Student: The target is an Rha family transcriptional regulator: MSTHLPSNDAILHPDYLVDMKYITTLTGMTDKWFYALIKREKFPRPIKFGRASRWRLKDIESWIETKTN

The starting binder is this nanobody: EVQLVESGGGLVQPGGSLRLSCAASGFTFSTAIMAWYRQAPGKGRELVAGIDSDGNILYADSVKGRFTISRDNAKNTLYLQMNSLRPEDTAVYYCAAIELSARRASAEQHWGQGTLVTVSS

Computed backbone of the complex, before any changes:
């Protein structure tokens, strides 16, 4: 199943912020998966805006590099 | 062409065991996140267990302590050992592979056709 997120847009800024919904839709994994990885220091910690959690796109890209290299 | 082929499903009595296998080809298995999902009739698909390339594992609460996920990168094969099976474990079990690309933080999901597990007297 392919993701419906914009994957071909080369103009997204590395500091562009995404939420957990974006990450779970992209990967097909769950929020529990990613929060377990955060607890184990195996996924970047979010930037907190009150109760909201956000991640920089560049930090997601860096995390992926650790999985594919 | 990417292929994920599940096997090992069947009919088993409550308390029994089954071992599912997923033979993978057409992608780099060793770096993919591999997962088992299941879908019971009339229900949504749910993550049962996942394992990443570093060996990090997560189980759904409903299966923790009963199911064991493992991968063999030399054989490009994903496994699910299911013990102490219950009627509520009845579902089609799907193998999934998630290939990540750092370029624009993208992913491609691959899915098998599923194997039926029925737990019934």
């Amino acid at each position: 199943m392919s993701t419906h997120l914009p994957s071909n847009d080369a103009i997204l800024h590395p500091d562009y912020l995404v939420d957990m919904k974006y990450i779970t839709t992209l990967t097909g994994m769950t929020d529990k998966w990613f929060y377990a990885l955060i607890k184990r220091e195996k996924f970047p910690r979010p930037i907190k805006f009150g109760r909201a959690s956000r991640w920089r796109l560049k930090d997601i890209e860096s995390w992926i590099e650790t999985k594919t290299n | 062409e990417v292929q994920l082929v599940e096997s090992g499903g069947g009919l088993v009595q409550p308390g029994g065991s089954l071992r599912l296998s997923c033979a993978a080809s057409g992608f780099t298995f060793s770096t993919a996140i591999m997962a088992w999902y299941r879908q019971a009739p009339g229900k949504g698909r749910e993550l049962v267990a996942g394992i990443d390339s570093d060996g990090n594992i997560l189980y759904a609460d409903s299966v923790k302590g009963r199911f064991t996920i493992s991968r063999d990168n030399a054989k490009n094969t994903l496994y699910l050992q299911m013990n102490s099976l219950r009627p509520e474990d009845t579902a089609v079990y799907y193998c999934a592979a998630i290939e990540l690309s750092a370029r624009r933080a993208s992913a491609e999901q691959h899915w098998g056709q599923g194997t039926l597990v029925t737990v019934s007297s």

All structures and effects of sequence changes here are inferred from computational predictions rather than measured.

The first candidate is I98F+A102S+R104G in CDR3, numbering straight along the chain. What happens?

Tutor: Originally, binder Ile98 rests on target Thr27, and Ala102 on target Ile64 and Glu65. Binder Arg104 touches target Asn8 and hydrogen-bonds through its backbone to Glu61. Predicted affinity increases, making this candidate the incumbent, the design to build on.

Phe98 also reaches target Gly28, Ser102 adds target Glu61, and Gly104 keeps the backbone bond, which needs no side chain. Elsewhere, gains include a backbone bond from binder Ala105 to target Tyr22, and losses include one from binder Ile57 to target Arg40. Broader packing may help, but no single replacement can take credit here.

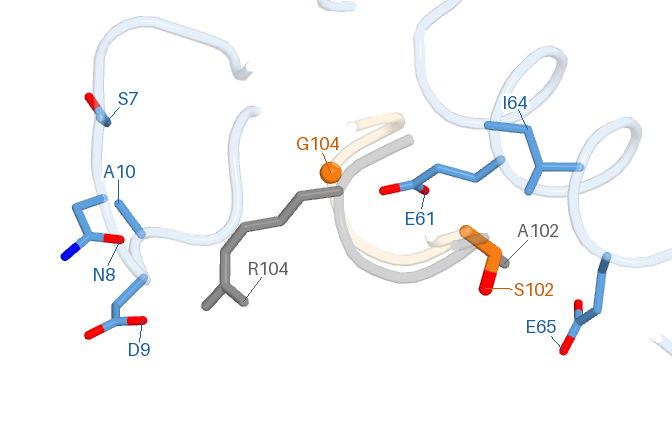
R104G and A102S near target Asn8, Glu61, Ile64 and Glu65, with old side chains gray, new ones orange and target residues blue. Throughout, dashed lines are the polar contacts of just the one model drawn; some don't hold up in repeat predictions, and the text doesn't count them.

Student: What about A107T, further along CDR3?

Tutor: Binder Ala107 lies against target Leu26. The replacement is computed to be unfavorable, so alanine stays. Threonine keeps that contact and adds a hydrogen bond to the leucine's backbone, so the contacts don't explain the decline. Its branched side chain may fit less comfortably.

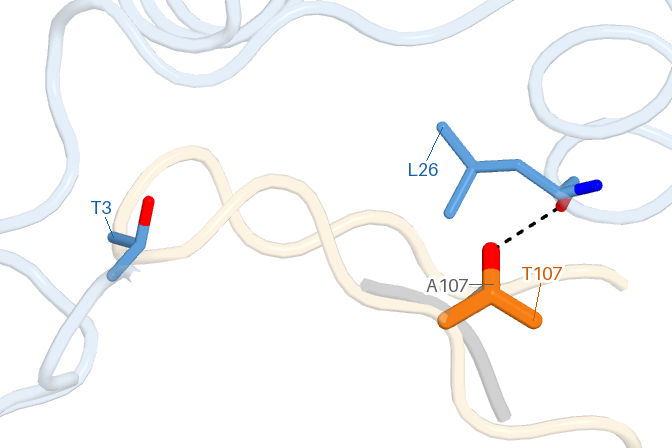
A107T beside target Thr3 and Leu26.

Student: And its neighbor, with S106L?

Tutor: Binder Ser106 only grazes target Thr3, Tyr22 and Leu26. Predicted affinity decreases sharply, and the incumbent stands. The candidate cannot be placed reliably on the target, so its contacts are unknown. Perhaps light contact does not mean there is room for leucine.

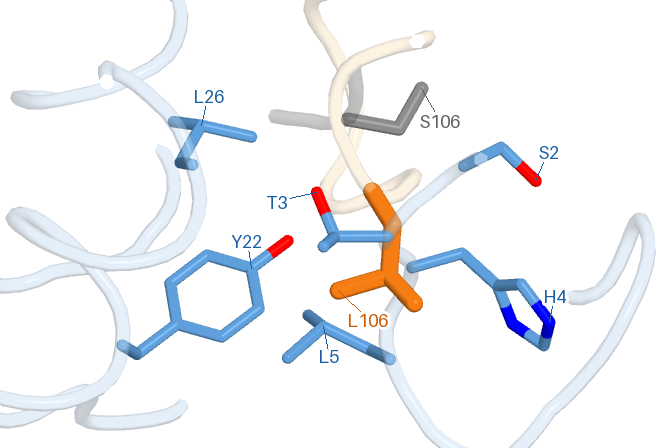
S106L laid onto the earlier design's pose, near target Thr3, Tyr22 and Leu26.

Student: How does G104W fare?

Tutor: Binder Gly104 bonds through its backbone to target Glu61. Tryptophan is predicted to be very damaging, and no dependable complex emerges. Arginine makes the same bond in the starting design, so glycine is not essential. The broad, rigid ring may be the problem.

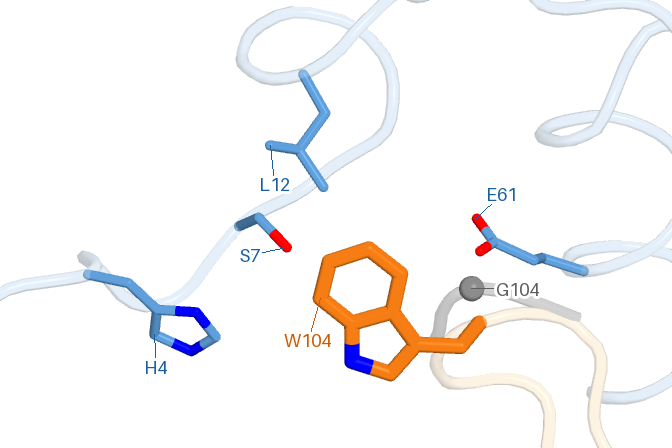
G104W with target His4, Ser7, Leu12 and Glu61.

Student: What does S53T+S106K+E108D do?

Tutor: In CDR2, Ser53 hydrogen-bonds to the backbone of target Lys67. In CDR3, Ser106 brushes the target and Glu108 has no consistent partner. This is a far poorer predicted binder, with no clear docking position. Branching at 53 or a long, positive side chain at 106 could interfere, but the effects cannot be separated.

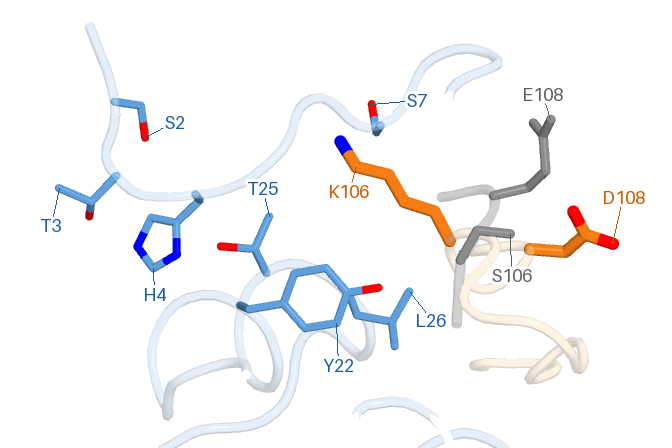
S106K and E108D near target Ser2, Thr3, His4 and Tyr22.

Student: What about F98Y?

Tutor: The ring of binder Phe98 covers target Thr27 and Gly28. Tyrosine is expected to hurt greatly, leaving the binding geometry uncertain. It adds only a hydroxyl, which may be crowded or buried without a hydrogen-bond partner.

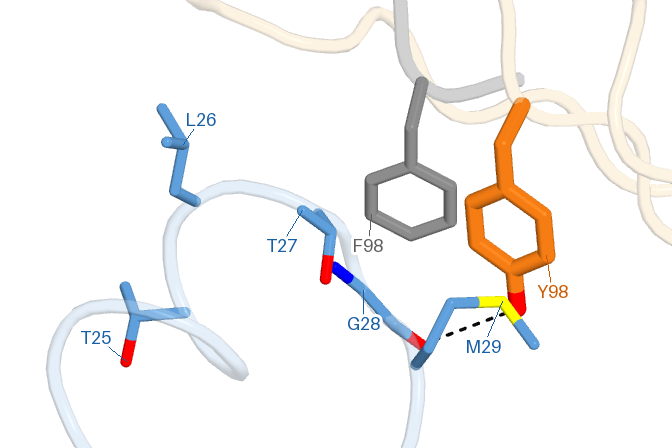
F98Y beside the target stretch from Thr25 to Met29.

Student: In CDR1, what comes of I33K?

Tutor: Binder Ile33 nestles against target Thr27 and Met29. Lysine is computed to be strongly unfavorable, and no trustworthy arrangement results. A plausible reason is the cost of pulling a charge out of water into a largely nonpolar contact.

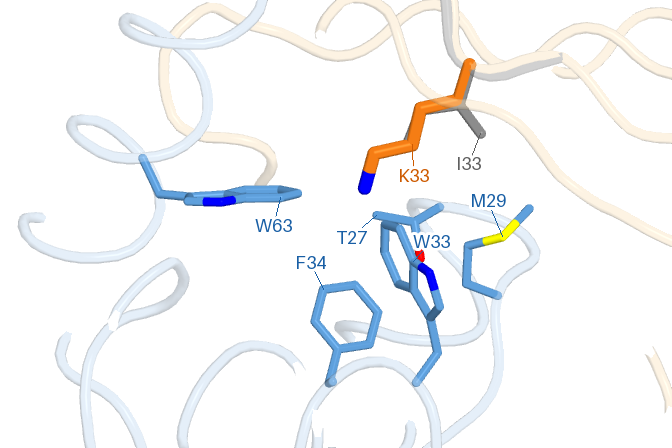
I33K overlaid on the earlier design's pose, with target Thr27, Met29 and Trp33.

Student: And T31D, in the same loop?

Tutor: Binder Thr31 touches target Thr68. Predicted affinity decreases steeply. There are no reliable new contacts to explain why, though aspartate gives up threonine's methyl group and brings a charge that may not suit this spot.

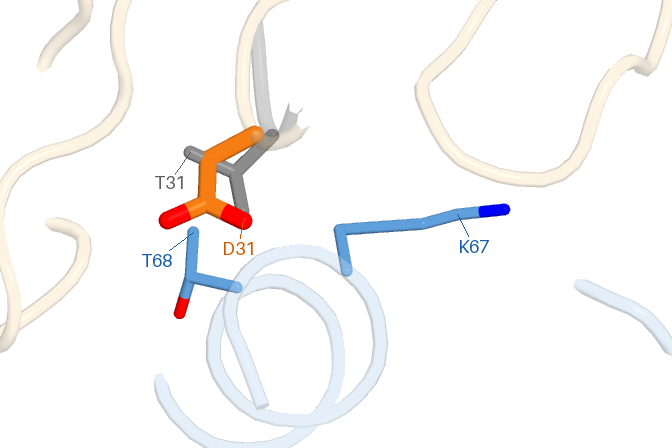
T31D laid onto the earlier design's pose, beside target Lys67 and Thr68.

Student: Back in CDR3, how does A105F do?

Tutor: Binder Ala105 sits against target Ile60 while its backbone bonds to target Tyr22. Phenylalanine is predicted to be highly damaging, with the nanobody's placement unresolved. Alanine probably lets the loop approach these helical residues more closely than a ring would.

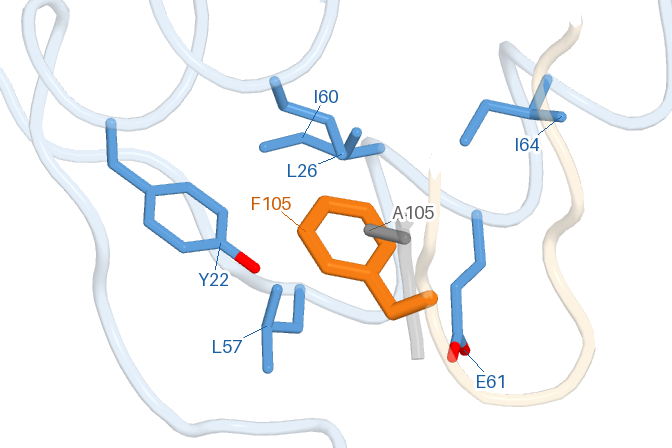
A105F among target Tyr22, Leu26, Leu57 and Ile60.

Student: What happens with T31I+A105S+A107W?

Tutor: Binder Thr31 meets target Thr68, Ala105 meets target Tyr22 and Ile60, and Ala107 meets target Leu26. The combination is expected to hurt badly and yields no credible complex. Tryptophan's bulk is a suspect, given the threonine result at 107, but any of the three could contribute.

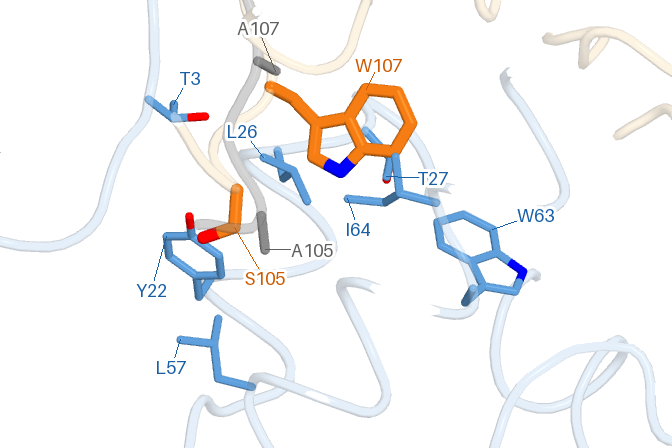
A107W and A105S overlaid on the earlier design's pose, near target Thr3, Tyr22 and Leu26.

Student: And S102R+A105R+E108R?

Tutor: Binder Ser102 lies along target Glu61, Ile64 and Glu65, Ala105 adjoins target Tyr22 and Ile60, and Glu108 lacks a regular contact. The candidate is a much poorer predicted binder, so the first candidate remains the incumbent. Its geometry is uncertain. Arginines could pair with the target's glutamates, but their bulk, perhaps especially at 105, may outweigh that attraction.

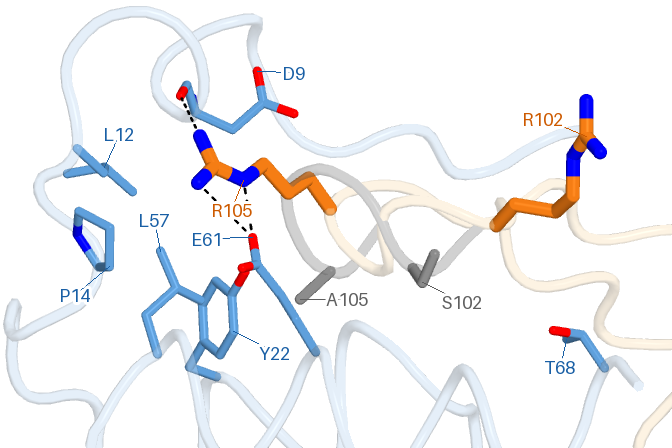
A105R and S102R near target Asp9, Tyr22, Leu57 and Glu61.

Student: What does L58E do in CDR2?

Tutor: Binder Leu58 leans on target Met29, Thr30 and Trp33. Glutamate is computed to be favorable and joins the incumbent. It still touches target Thr30 and Trp33, and now hydrogen-bonds to both the backbone and side chain of Thr30. Satisfying those polar groups likely outweighs losing the methionine contact.

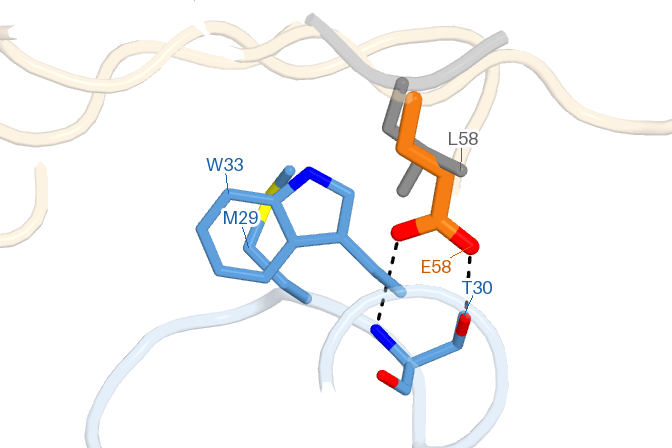
L58E with target Met29, Thr30 and Trp33.

Student: How about N56D, nearby?

Tutor: Binder Asn56 rests against target Trp33 and Leu37 and hydrogen-bonds to Lys42. Predicted affinity increases, and this becomes the incumbent. Aspartate preserves the packing and forms salt bridges with target Arg40 and Lys42, although binder Leu100 loses touch with target Trp63. The gain probably comes from adding a complementary charge with almost no change in shape.

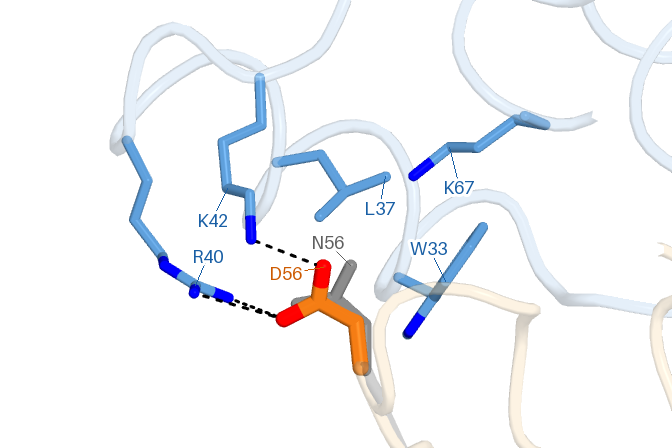
N56D among target Trp33, Leu37, Arg40 and Lys42.

Student: What comes of I57V+S102M+E108Y?

Tutor: In the incumbent, CDR2's Ile57 skims target Trp33. Binder Ser102 touches target Ile64 and hydrogen-bonds to Glu65, while binder Glu108 now meets target Ser2. The set is computed to be unfavorable and is dropped.

Val57 gains a backbone bond to target Trp33, Met102 keeps its packing without the hydrogen bond, and Tyr108 lies against target His4. Despite other gains, binder Ala107 and Gln109 lose their backbone pairing with target Thr3 and Met1. Those losses may matter, but no replacement is isolated.

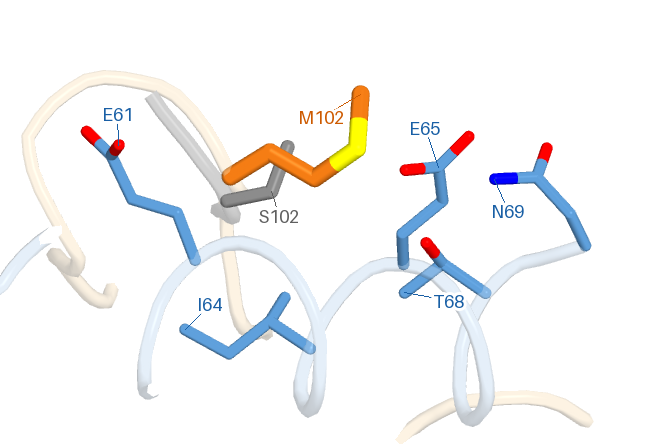
S102M beside target Glu61, Ile64 and Glu65.

Student: What if F98I restores the starting residue?

Tutor: Binder Phe98 still spans target Thr27 and Gly28. Predicted affinity decreases greatly, so phenylalanine stays. Isoleucine retains Thr27 but misses Gly28, while binder Leu100 regains target Trp63. This isolates one of the first candidate's replacements and shows that it matters in the present design. Together with the tyrosine result, it suggests a preference for a flat ring without a polar tip.

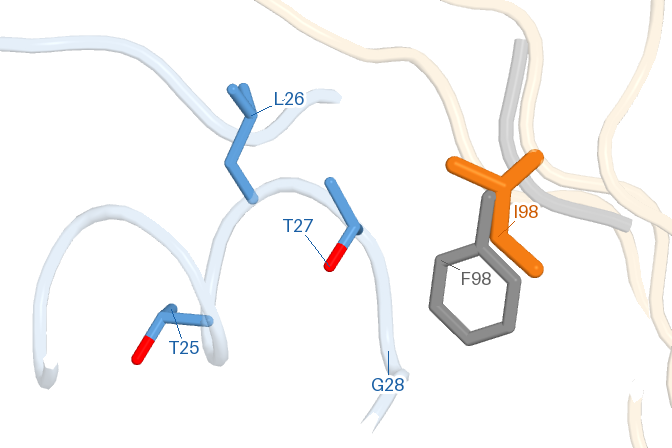
F98I near target Thr27 and Gly28.

Student: How does S53L fare?

Tutor: Binder Ser53 hydrogen-bonds to the backbone of target Lys67. Leucine is expected to hurt and is not kept. It touches target Lys67 and Thr68, but the bond disappears, and nonpolar contact apparently does not make up for it.

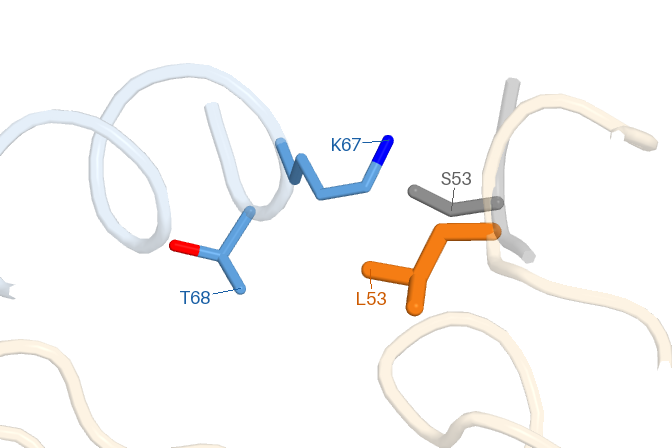
S53L beside target Lys67 and Thr68.

Student: And A107L?

Tutor: Binder Ala107 touches target Leu26 and pairs its backbone with that of target Thr3. Leucine is predicted to be severely damaging, with no convincing placement on the target. Since polar threonine and nonpolar leucine both do worse than alanine, size is the likelier constraint.

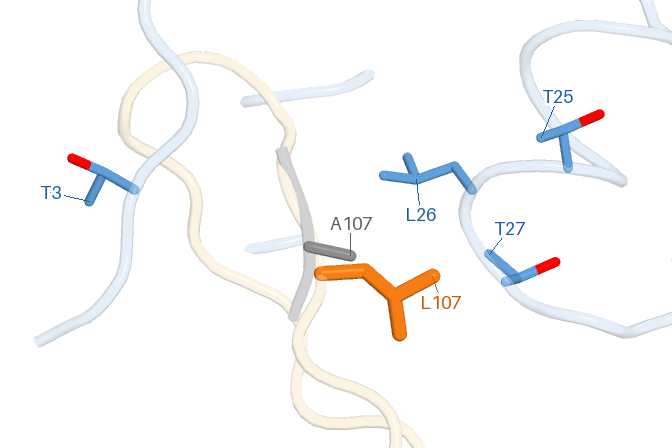
A107L with target Thr3, Thr25, Leu26 and Thr27.

Student: Which design comes out best overall?

Tutor: The incumbent, with N56D+L58E+I98F+A102S+R104G, is a far better predicted binder than the start, and its interface is modelled with confidence.

Its sequence is: EVQLVESGGGLVQPGGSLRLSCAASGFTFSTAIMAWYRQAPGKGRELVAGIDSDGDIEYADSVKGRFTISRDNAKNTLYLQMNSLRPEDTAVYYCAAFELSSRGASAEQHWGQGTLVTVSS

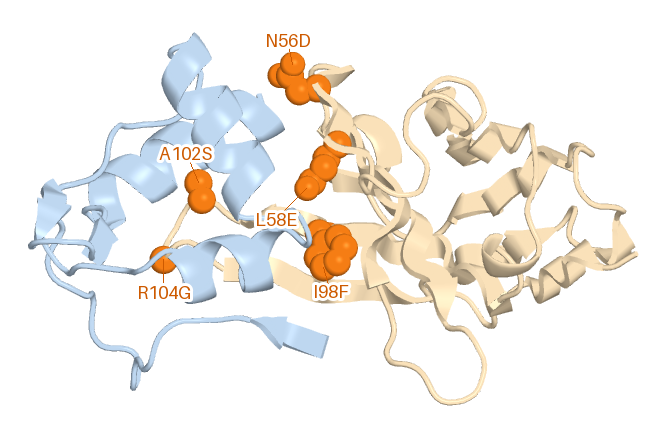
The whole final complex, with the target pale blue, the binder pale orange and side chains that differ from the start as orange spheres.

Student: What does this target want from a binder?

Tutor: The predictions favor acidic side chains in and around CDR2: Asp56 facing target Arg40 and Lys42, and Glu58 bonding to target Thr30. Binder Asp52 and Asp54 also pair with target Lys67, and framework Asp61 with target Lys32, though no candidate tests these. Serine suits binder position 53, where it bonds to the target's backbone.

For packing, they favor binder Phe98 over target Thr27 and Gly28, Ile33 against target Thr27 and Met29, and Thr31 by target Thr68. Small alanines suit 105 and 107, where CDR3's backbone bonds directly to the target. Binder Ser102 and Gly104 are compatible, but their individual benefit is unresolved.

The predictions disfavor larger side chains at binder positions 105 to 107, tryptophan at 104, tyrosine or isoleucine at 98, leucine at 53, lysine at 33 and aspartate at 31. Added charge is expected to help where a matching partner is within reach and the existing fit is largely preserved.